Mutating a minibinder against an Acidobacteriaceae DUF2147 protein

The target was a DUF2147 domain-containing protein from Acidobacteriaceae.

Target sequence: MRCKSAVLLVGLMVCSTVLRAQKSTLLGDWREPTGSVLRIGYCGTEVCMKIISVSAHAPATVDIHNLNPGQRNRALCNLEIGSHFSLTDPTHASGGALYDPKSGRTYHGTMSVEGNDLKLRGYIGAPIFGKTETWHRVSEKIAVCASNGGR

Starting binder: GFLDDFFEFFSALKDEKGYKSAEETYEDFLKDNANDDLTDEDKQMLEEVKKLFEENKKEFEELFKQ

Here is the predicted structure of the unmutated complex.
Amino acid sequence: MRCKSAVLLVGLMVCSTVLRAQKSTLLGDWREPTGSVLRIGYCGTEVCMKIISVSAHAPATVDIHNLNPGQRNRALCNLEIGSHFSLTDPTHASGGALYDPKSGRTYHGTMSVEGNDLKLRGYIGAPIFGKTETWHRVSEKIAVCASNGGR
Amino acid sequence: GFLDDFFEFFSALKDEKGYKSAEETYEDFLKDNANDDLTDEDKQMLEEVKKLFEENKKEFEELFKQ
Repeated sequence: MRCKSAVLLVGLMVCSTVLRAQKSTLLGDWREPTGSVLRIGYCGTEVCMKIISVSAHAPATVDIHNLNPGQRNRALCNLEIGSHFSLTDPTHASGGALYDPKSGRTYHGTMSVEGNDLKLRGYIGAPIFGKTETWHRVSEKIAVCASNGGR
Repeated sequence: GFLDDFFEFFSALKDEKGYKSAEETYEDFLKDNANDDLTDEDKQMLEEVKKLFEENKKEFEELFKQ
């Protein structure tokens, strides 16, 4: 919300609003349908997402379906799977890239927030060639991926 | 173009849901994109997809035989 000083025309009394970035409702932690949790945050001026908790039901803890065999041993924990999203307003982002570890494919991505639901659409070429998943905002404490100090 | 995107997309669906037939995969796509809130533009685009399916049905079915 912006606050403006009261100024009339050039010499008017207008309340000057300190312009500040409004927090997007996209930010935060989101549970996807298989039970993993993704953290959405800013990456520079863009929005990105990474895995912060791998589902207990996941078939592996590494990126076993990656189309590049040399990358199949990379951990799913802390893997960035969404990048290059641009906010179009506080509840919508577009122009992103979404990597899906289940298929090893990267899709064009859009996302929007409706209350505590995130609608995430991945598509190939034209937007009709896609599917939308609903992720749910995580409001409770969860066990997150270990941060390796030595990386 | 649009036809290439059609086949690339359904090839990706086959890889994810390989136990489903061509018909089941296509019907699921139609259901997933059926929405009470479809705009006129979305409806037109979906009709173009339906046209592509009918015009390319044999090739579509062959995709699922591999």

All structures and binding effects described here were predicted, not measured.

In variant 1, glycine in place of Ala12 and proline in place of Asn33 sharply reduced predicted affinity. Ala12, in the binder's first helix, had rested against target Arg105, while Asn33, in the second, had hydrogen-bonded to target Arg121. No reliable bound structure emerged. Both replacements tend to destabilize helices, which may explain the loss.

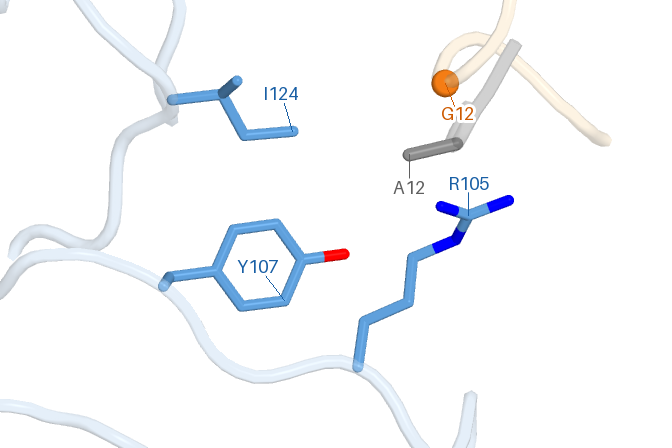
Glycine in place of Ala12, overlaid on the earlier pose near target Arg105, Tyr107 and Ile124, with the old residue gray, the new orange and the target blue. Each close-up shows one of several predicted models, with close polar atoms joined by dashes; the text goes by what most predictions agree on, which may be fewer bonds.

Variant 2, with tyrosine in place of Phe9, histidine in place of Phe29 and lysine in place of Asn33, was expected to bind less avidly than the current lead, still the starting design. The phenylalanines had covered target Ile128, Phe129 and Gly130. More polar rings may suit that greasy stretch poorly, though the variant could not be placed with confidence.

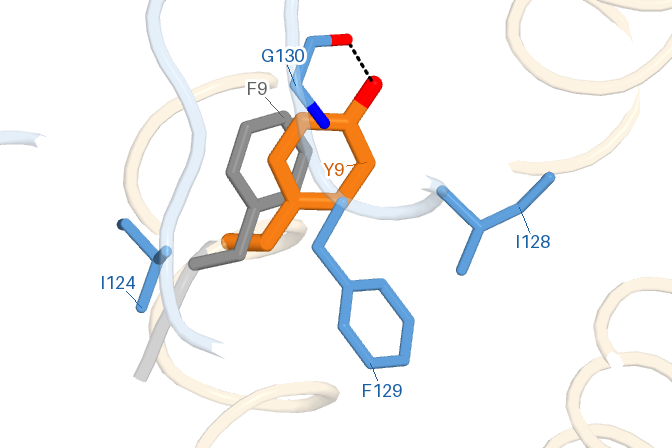
Tyrosine in place of Phe9, with target Ile124, Ile128, Phe129 and Gly130.

In variant 3, leucine in place of Phe6 and serine in place of Phe29 appeared to impair modelled binding severely. The original rings had met target Phe129 and Ile128, respectively. Shrinking both probably removed hydrophobic support for that loop, but the new arrangement was uncertain.

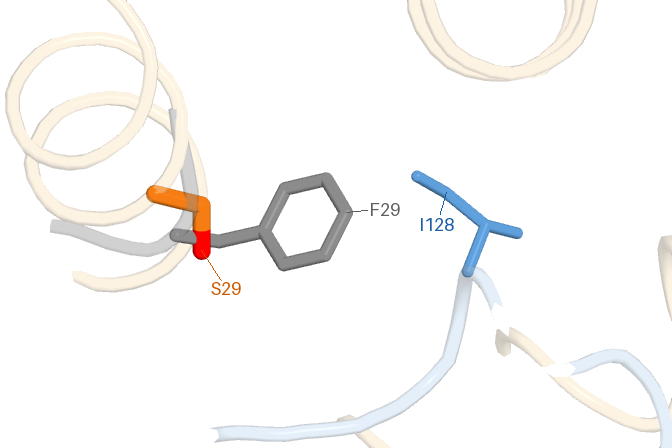
Serine in place of Phe29, overlaid on the earlier pose beside target Ile128.

For variant 4, with valine in place of Ala12 and methionine in place of Asp36, predicted binding went up. Valine stayed against target Arg105, and the previously unengaged loop position 36 now lay against target Arg121. Either might bury more of an arginine's hydrocarbon stem. The salt bridge to target Arg105 passed from binder Asp15 to Glu8. On the target's loop, binder Phe29 gained Phe129 and binder Asn33 hydrogen-bonded to the Ile128 backbone, while binder Phe2 lost Ala126 and Ile128. This became the current lead.

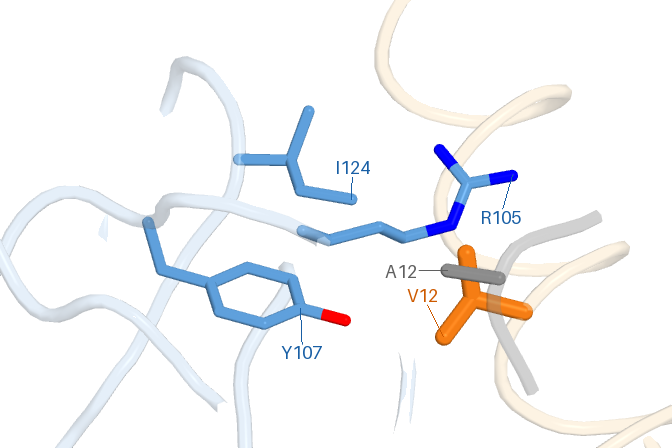
Valine in place of Ala12, with target Arg105, Tyr107 and Ile124.

Adding alanine in place of Glu8 and glutamate in place of Asp32, in variant 5, was predicted to make binding much weaker. Alanine gave up the salt bridge to target Arg105 and only grazed target Ile124. Glu32 kept aspartate's bridge to target Arg121 and added a hydrogen bond to the backbone of target Thr132. The cost could have come from the first helix's lost contacts, the longer acid, or both.

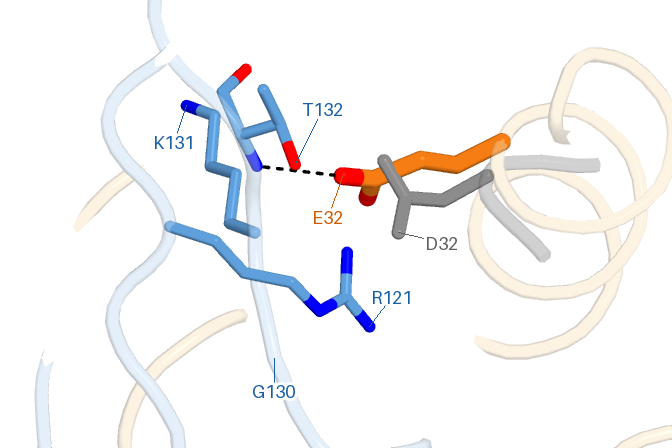
Glutamate in place of Asp32, with target Arg121 and Thr132.

In variant 6, leucine in place of Phe2, aspartate in place of Met45 and phenylalanine in place of Leu46 enhanced predicted affinity. Leu2 still met target Phe129, and position 45 remained marginal. In the third helix, Phe46 settled against target Ile128, which leucine had only brushed, plausibly filling space beside it. Binder Val12 also reached target Ile124, and binder Glu16 gained a hydrogen bond to target Tyr107. All three mutations were carried forward.

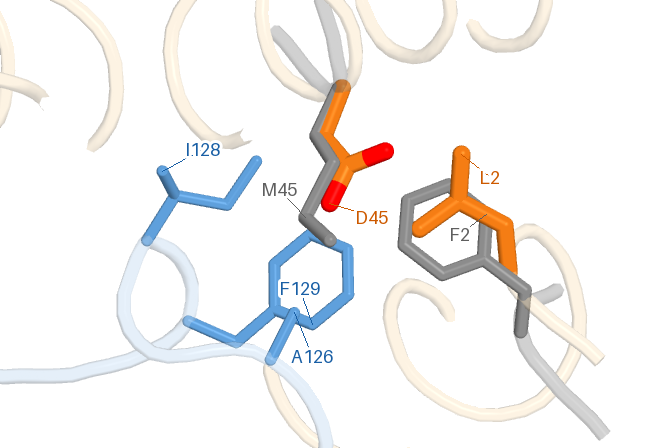
Aspartate in place of Met45 and leucine in place of Phe2, with target Ala126, Ile128 and Phe129.

Variant 7, with tyrosine in place of Phe6, asparagine in place of Glu8, arginine in place of Leu13 and isoleucine in place of Leu38, was expected to bind far less avidly than the current lead. The old residues had touched the target's Phe129, Ile124, Lys131 and, faintly, Ile128, respectively. Arginine beside that lysine could be repulsive, but there was no trustworthy pose to check.

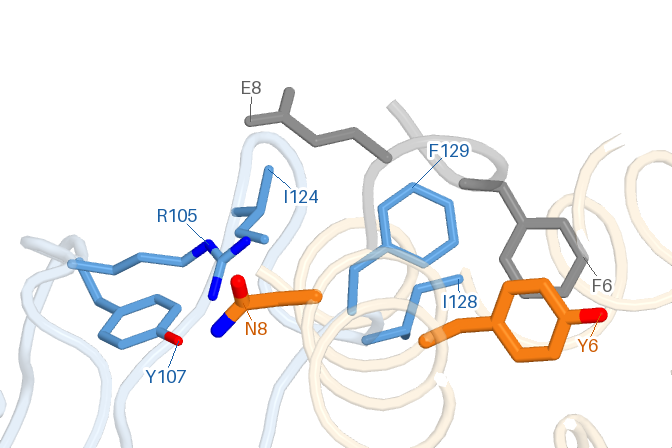
Asparagine in place of Glu8 and tyrosine in place of Phe6, overlaid on the earlier pose near target Ile124 and Phe129.

In variant 8, aspartate in place of Lys17, valine in place of Asp28, lysine in place of Asn35 and alanine in place of Val49 appeared to improve computed binding. Position 17 went from a like charge near target Lys131 to a salt bridge with it, while position 28 surrendered its own bridge to that lysine. Lys35 made no lasting contact, Ala49 still met target Phe129, and binder Asp42 left target Ile128. Relieved repulsion is a plausible explanation, though it was not tested alone. This became the current lead.

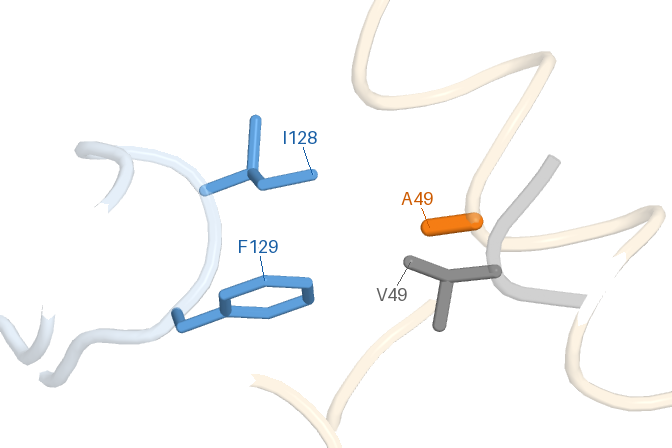
Alanine in place of Val49, with target Ile128 and Phe129.

For variant 9, with leucine in place of Phe6, aspartate in place of Glu8, tyrosine in place of Leu13 and isoleucine in place of Glu16, predicted binding went down steeply. Glu16 had hydrogen-bonded to target Ser103 and Tyr107 and paired with target Arg105, whereas isoleucine merely leaned on the serine. Binder Phe9 also lost target Ile124. The other mutated positions kept their partners, and Asp8 picked up a bridge to target Arg105, apparently too little to compensate.

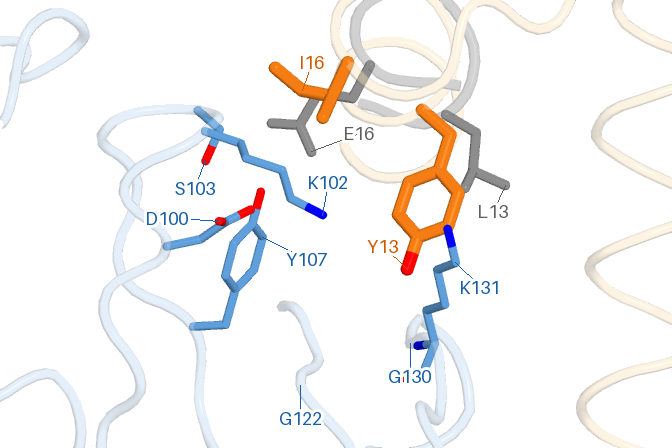
Isoleucine in place of Glu16 and tyrosine in place of Leu13, with target Ser103, Tyr107 and Lys131.

Adding valine in place of Leu13 and alanine in place of Thr25, in variant 10, left predicted binding about the same. The shorter valine scarcely reached target Lys131, suggesting that leucine's contact there mattered little. Position 25 had no stable partner either way. Neither mutation was kept.

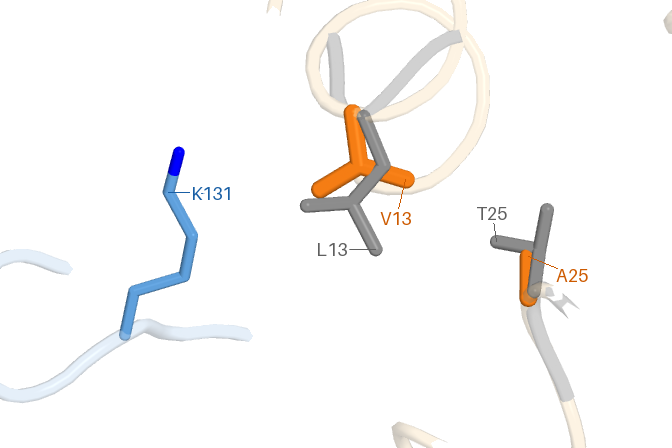
Valine in place of Leu13 and alanine in place of Thr25, with target Lys131.

In variant 11, glutamate in place of both Asp15 and Asp32 greatly reduced predicted affinity. Asp15 had no regular partner, while Asp32 had formed a salt bridge with target Arg121. Charge was conserved, so side-chain length may have mattered, but no dependable complex was available to show how.

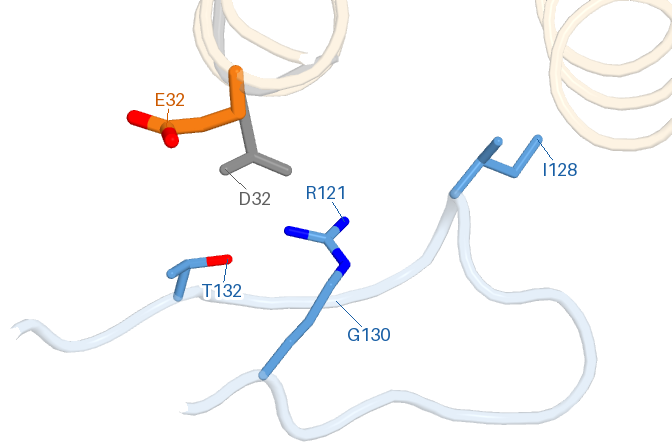
Glutamate in place of Asp32, overlaid on the earlier pose near target Arg121 and Ile128.

Variant 12, with threonine in place of Ser21 and glutamate in place of Asp32, was expected to bind much less avidly than the current lead. Loop position 21 stayed out of contact, but the binder sat differently, with Glu32 against target Ile128 instead of paired with target Arg121. Together with variants 5 and 11, this cast suspicion on the longer acid, although it always came with another mutation.

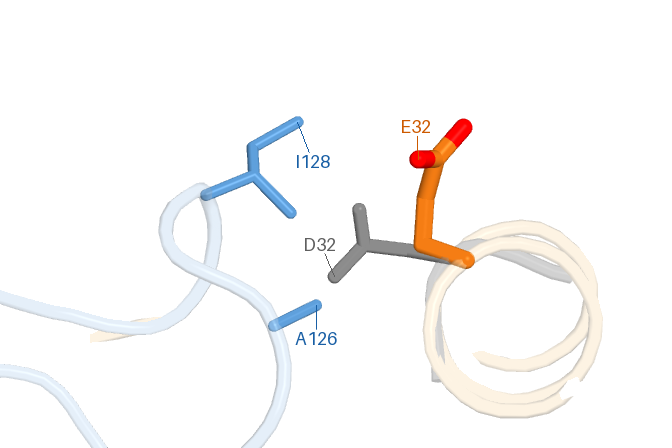
Glutamate in place of Asp32 near target Ala126 and Ile128, with the old binder overlaid on the new pose.

In variant 13, glutamate in place of both Leu13 and Asp15, plus tryptophan in place of Asp42, appeared to impair modelled binding badly. Glu13 touched target Lys131 without forming a salt bridge, and position 15 remained unengaged. Position 42, in the third helix, traded target Pro127 for His108. The binder shifted and its Asn33 lost the hydrogen bond to target Ile128, perhaps to accommodate the bulky indole.

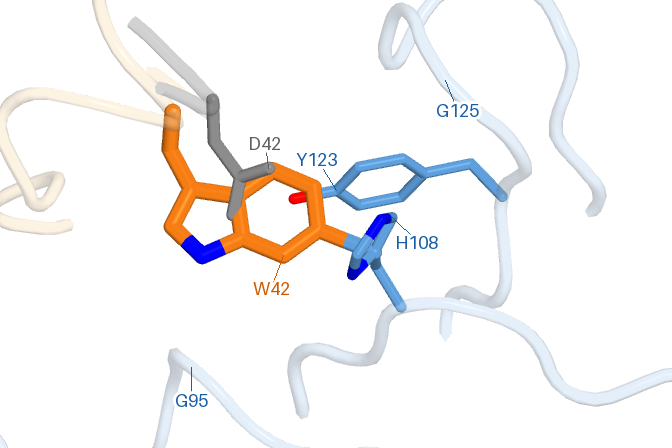
Tryptophan in place of Asp42 near target His108 and Tyr123, with the old binder overlaid on the new pose.

For variant 14, with tyrosine in place of Phe6, phenylalanine in place of Asp32 and glutamine in place of both Phe29 and Phe46, predicted binding fell a long way. Tyr6 added a hydrogen bond to the backbone of target Ala126, but Phe32 could not pair with target Arg121. Binder Gln29 lost target Ile128, and binder Val12 lost target Ile124. Both glutamines still touched the hydrophobic loop, though amides probably suit it less well than aromatic rings.

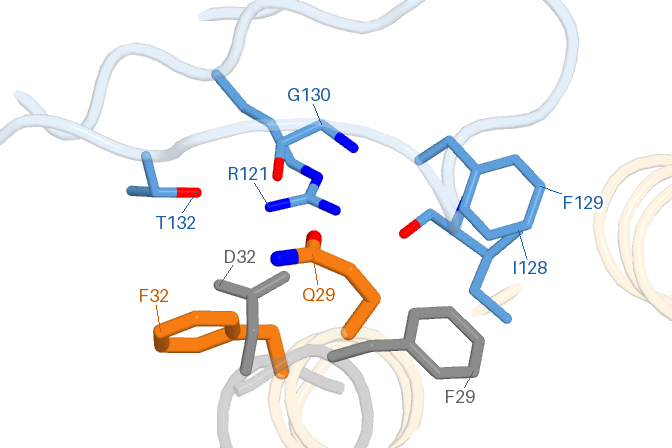
Phenylalanine in place of Asp32 and glutamine in place of Phe29, with target Arg121, Ile128 and Phe129.

Adding isoleucine in place of both Phe9 and Asp42, tryptophan in place of Val12 and aspartate in place of Met36, in variant 15, was predicted to make binding far weaker. Ile9 kept its partners, Asp36 formed a salt bridge with target Arg121, and Ile42 moved from target Pro127 to Ile128. Trp12 left the target's Arg105 and Ile124 for its Tyr107, Gly122 and Lys131, while binder Glu16 exchanged a hydrogen bond to target Ser103 for a bridge to target Lys102. Tryptophan may have been too large, but these mixed changes did not clearly explain the drop.

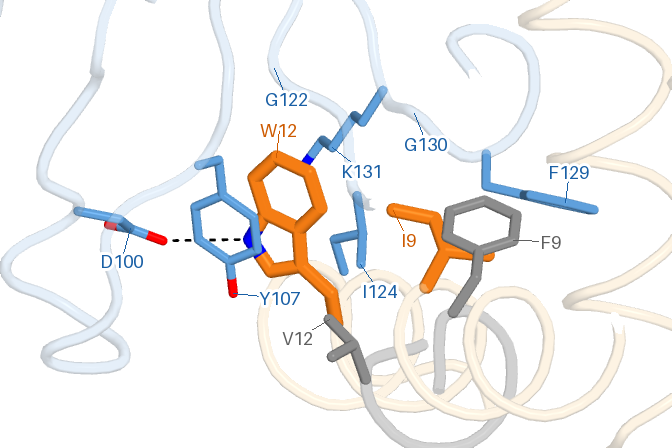
Tryptophan in place of Val12 and isoleucine in place of Phe9, with target Tyr107, Ile124, Phe129 and Lys131.

In variant 16, asparagine in place of Asp15, phenylalanine in place of Glu16, tryptophan in place of Phe29 and isoleucine in place of Ala49 strongly reduced predicted affinity. The binding mode was unresolved. Phenylalanine could not reproduce glutamate's polar bonds, and larger residues at 29 and 49 may have crowded target Phe129.

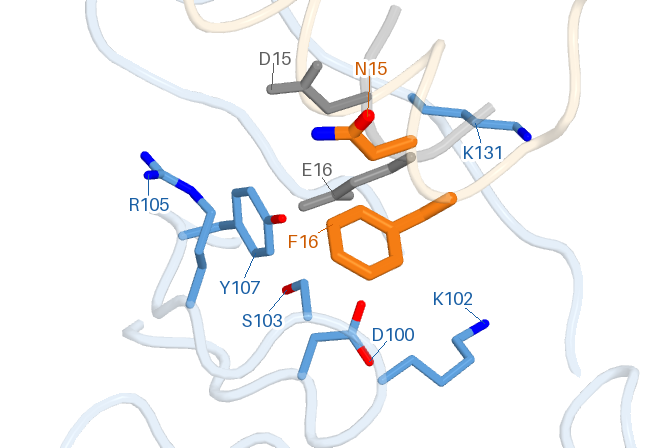
Phenylalanine in place of Glu16 and asparagine in place of Asp15, with target Ser103, Arg105 and Tyr107.

The best design was variant 8, which included the mutations from variants 4 and 6. It was predicted to bind far better than the starting design, with a confidently modelled interface.

Final binder: GLLDDFFEFFSVLKDEDGYKSAEETYEVFLKDNAKMDLTDEDKQDFEEAKKLFEENKKEFEELFKQ

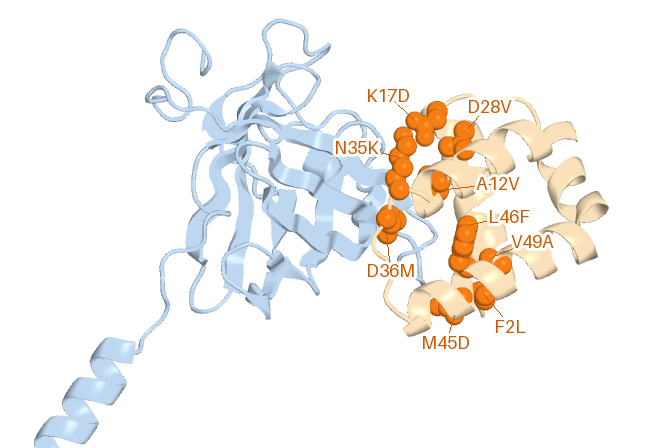
The final complex, with the target pale blue, the binder pale orange and the mutated side chains as orange spheres.

Overall, the predictions favored a hydrophobic cradle around the target's Ile124, Ile128 and Phe129, built from binder phenylalanines at 6, 9, 29 and 46 with the smaller Leu2, Val12 and Ala49. Around it, they favored well-placed polar partners: binder Glu16 for target Ser103, Arg105 and Tyr107, binder Asp17 for target Lys131, binder Asn33 for the backbone of target Ile128, and binder Asp32 for target Arg121, with the binder's nonpolar Met36 alongside.

They disfavored helix breakers at 12 and 33, polar replacements for the cradle's rings, hydrophobic residues at 16, glutamate at 32, tryptophan at 12 or 42, and positive charge near target Lys131. Because every variant combined mutations, each of these individual preferences remains an inference.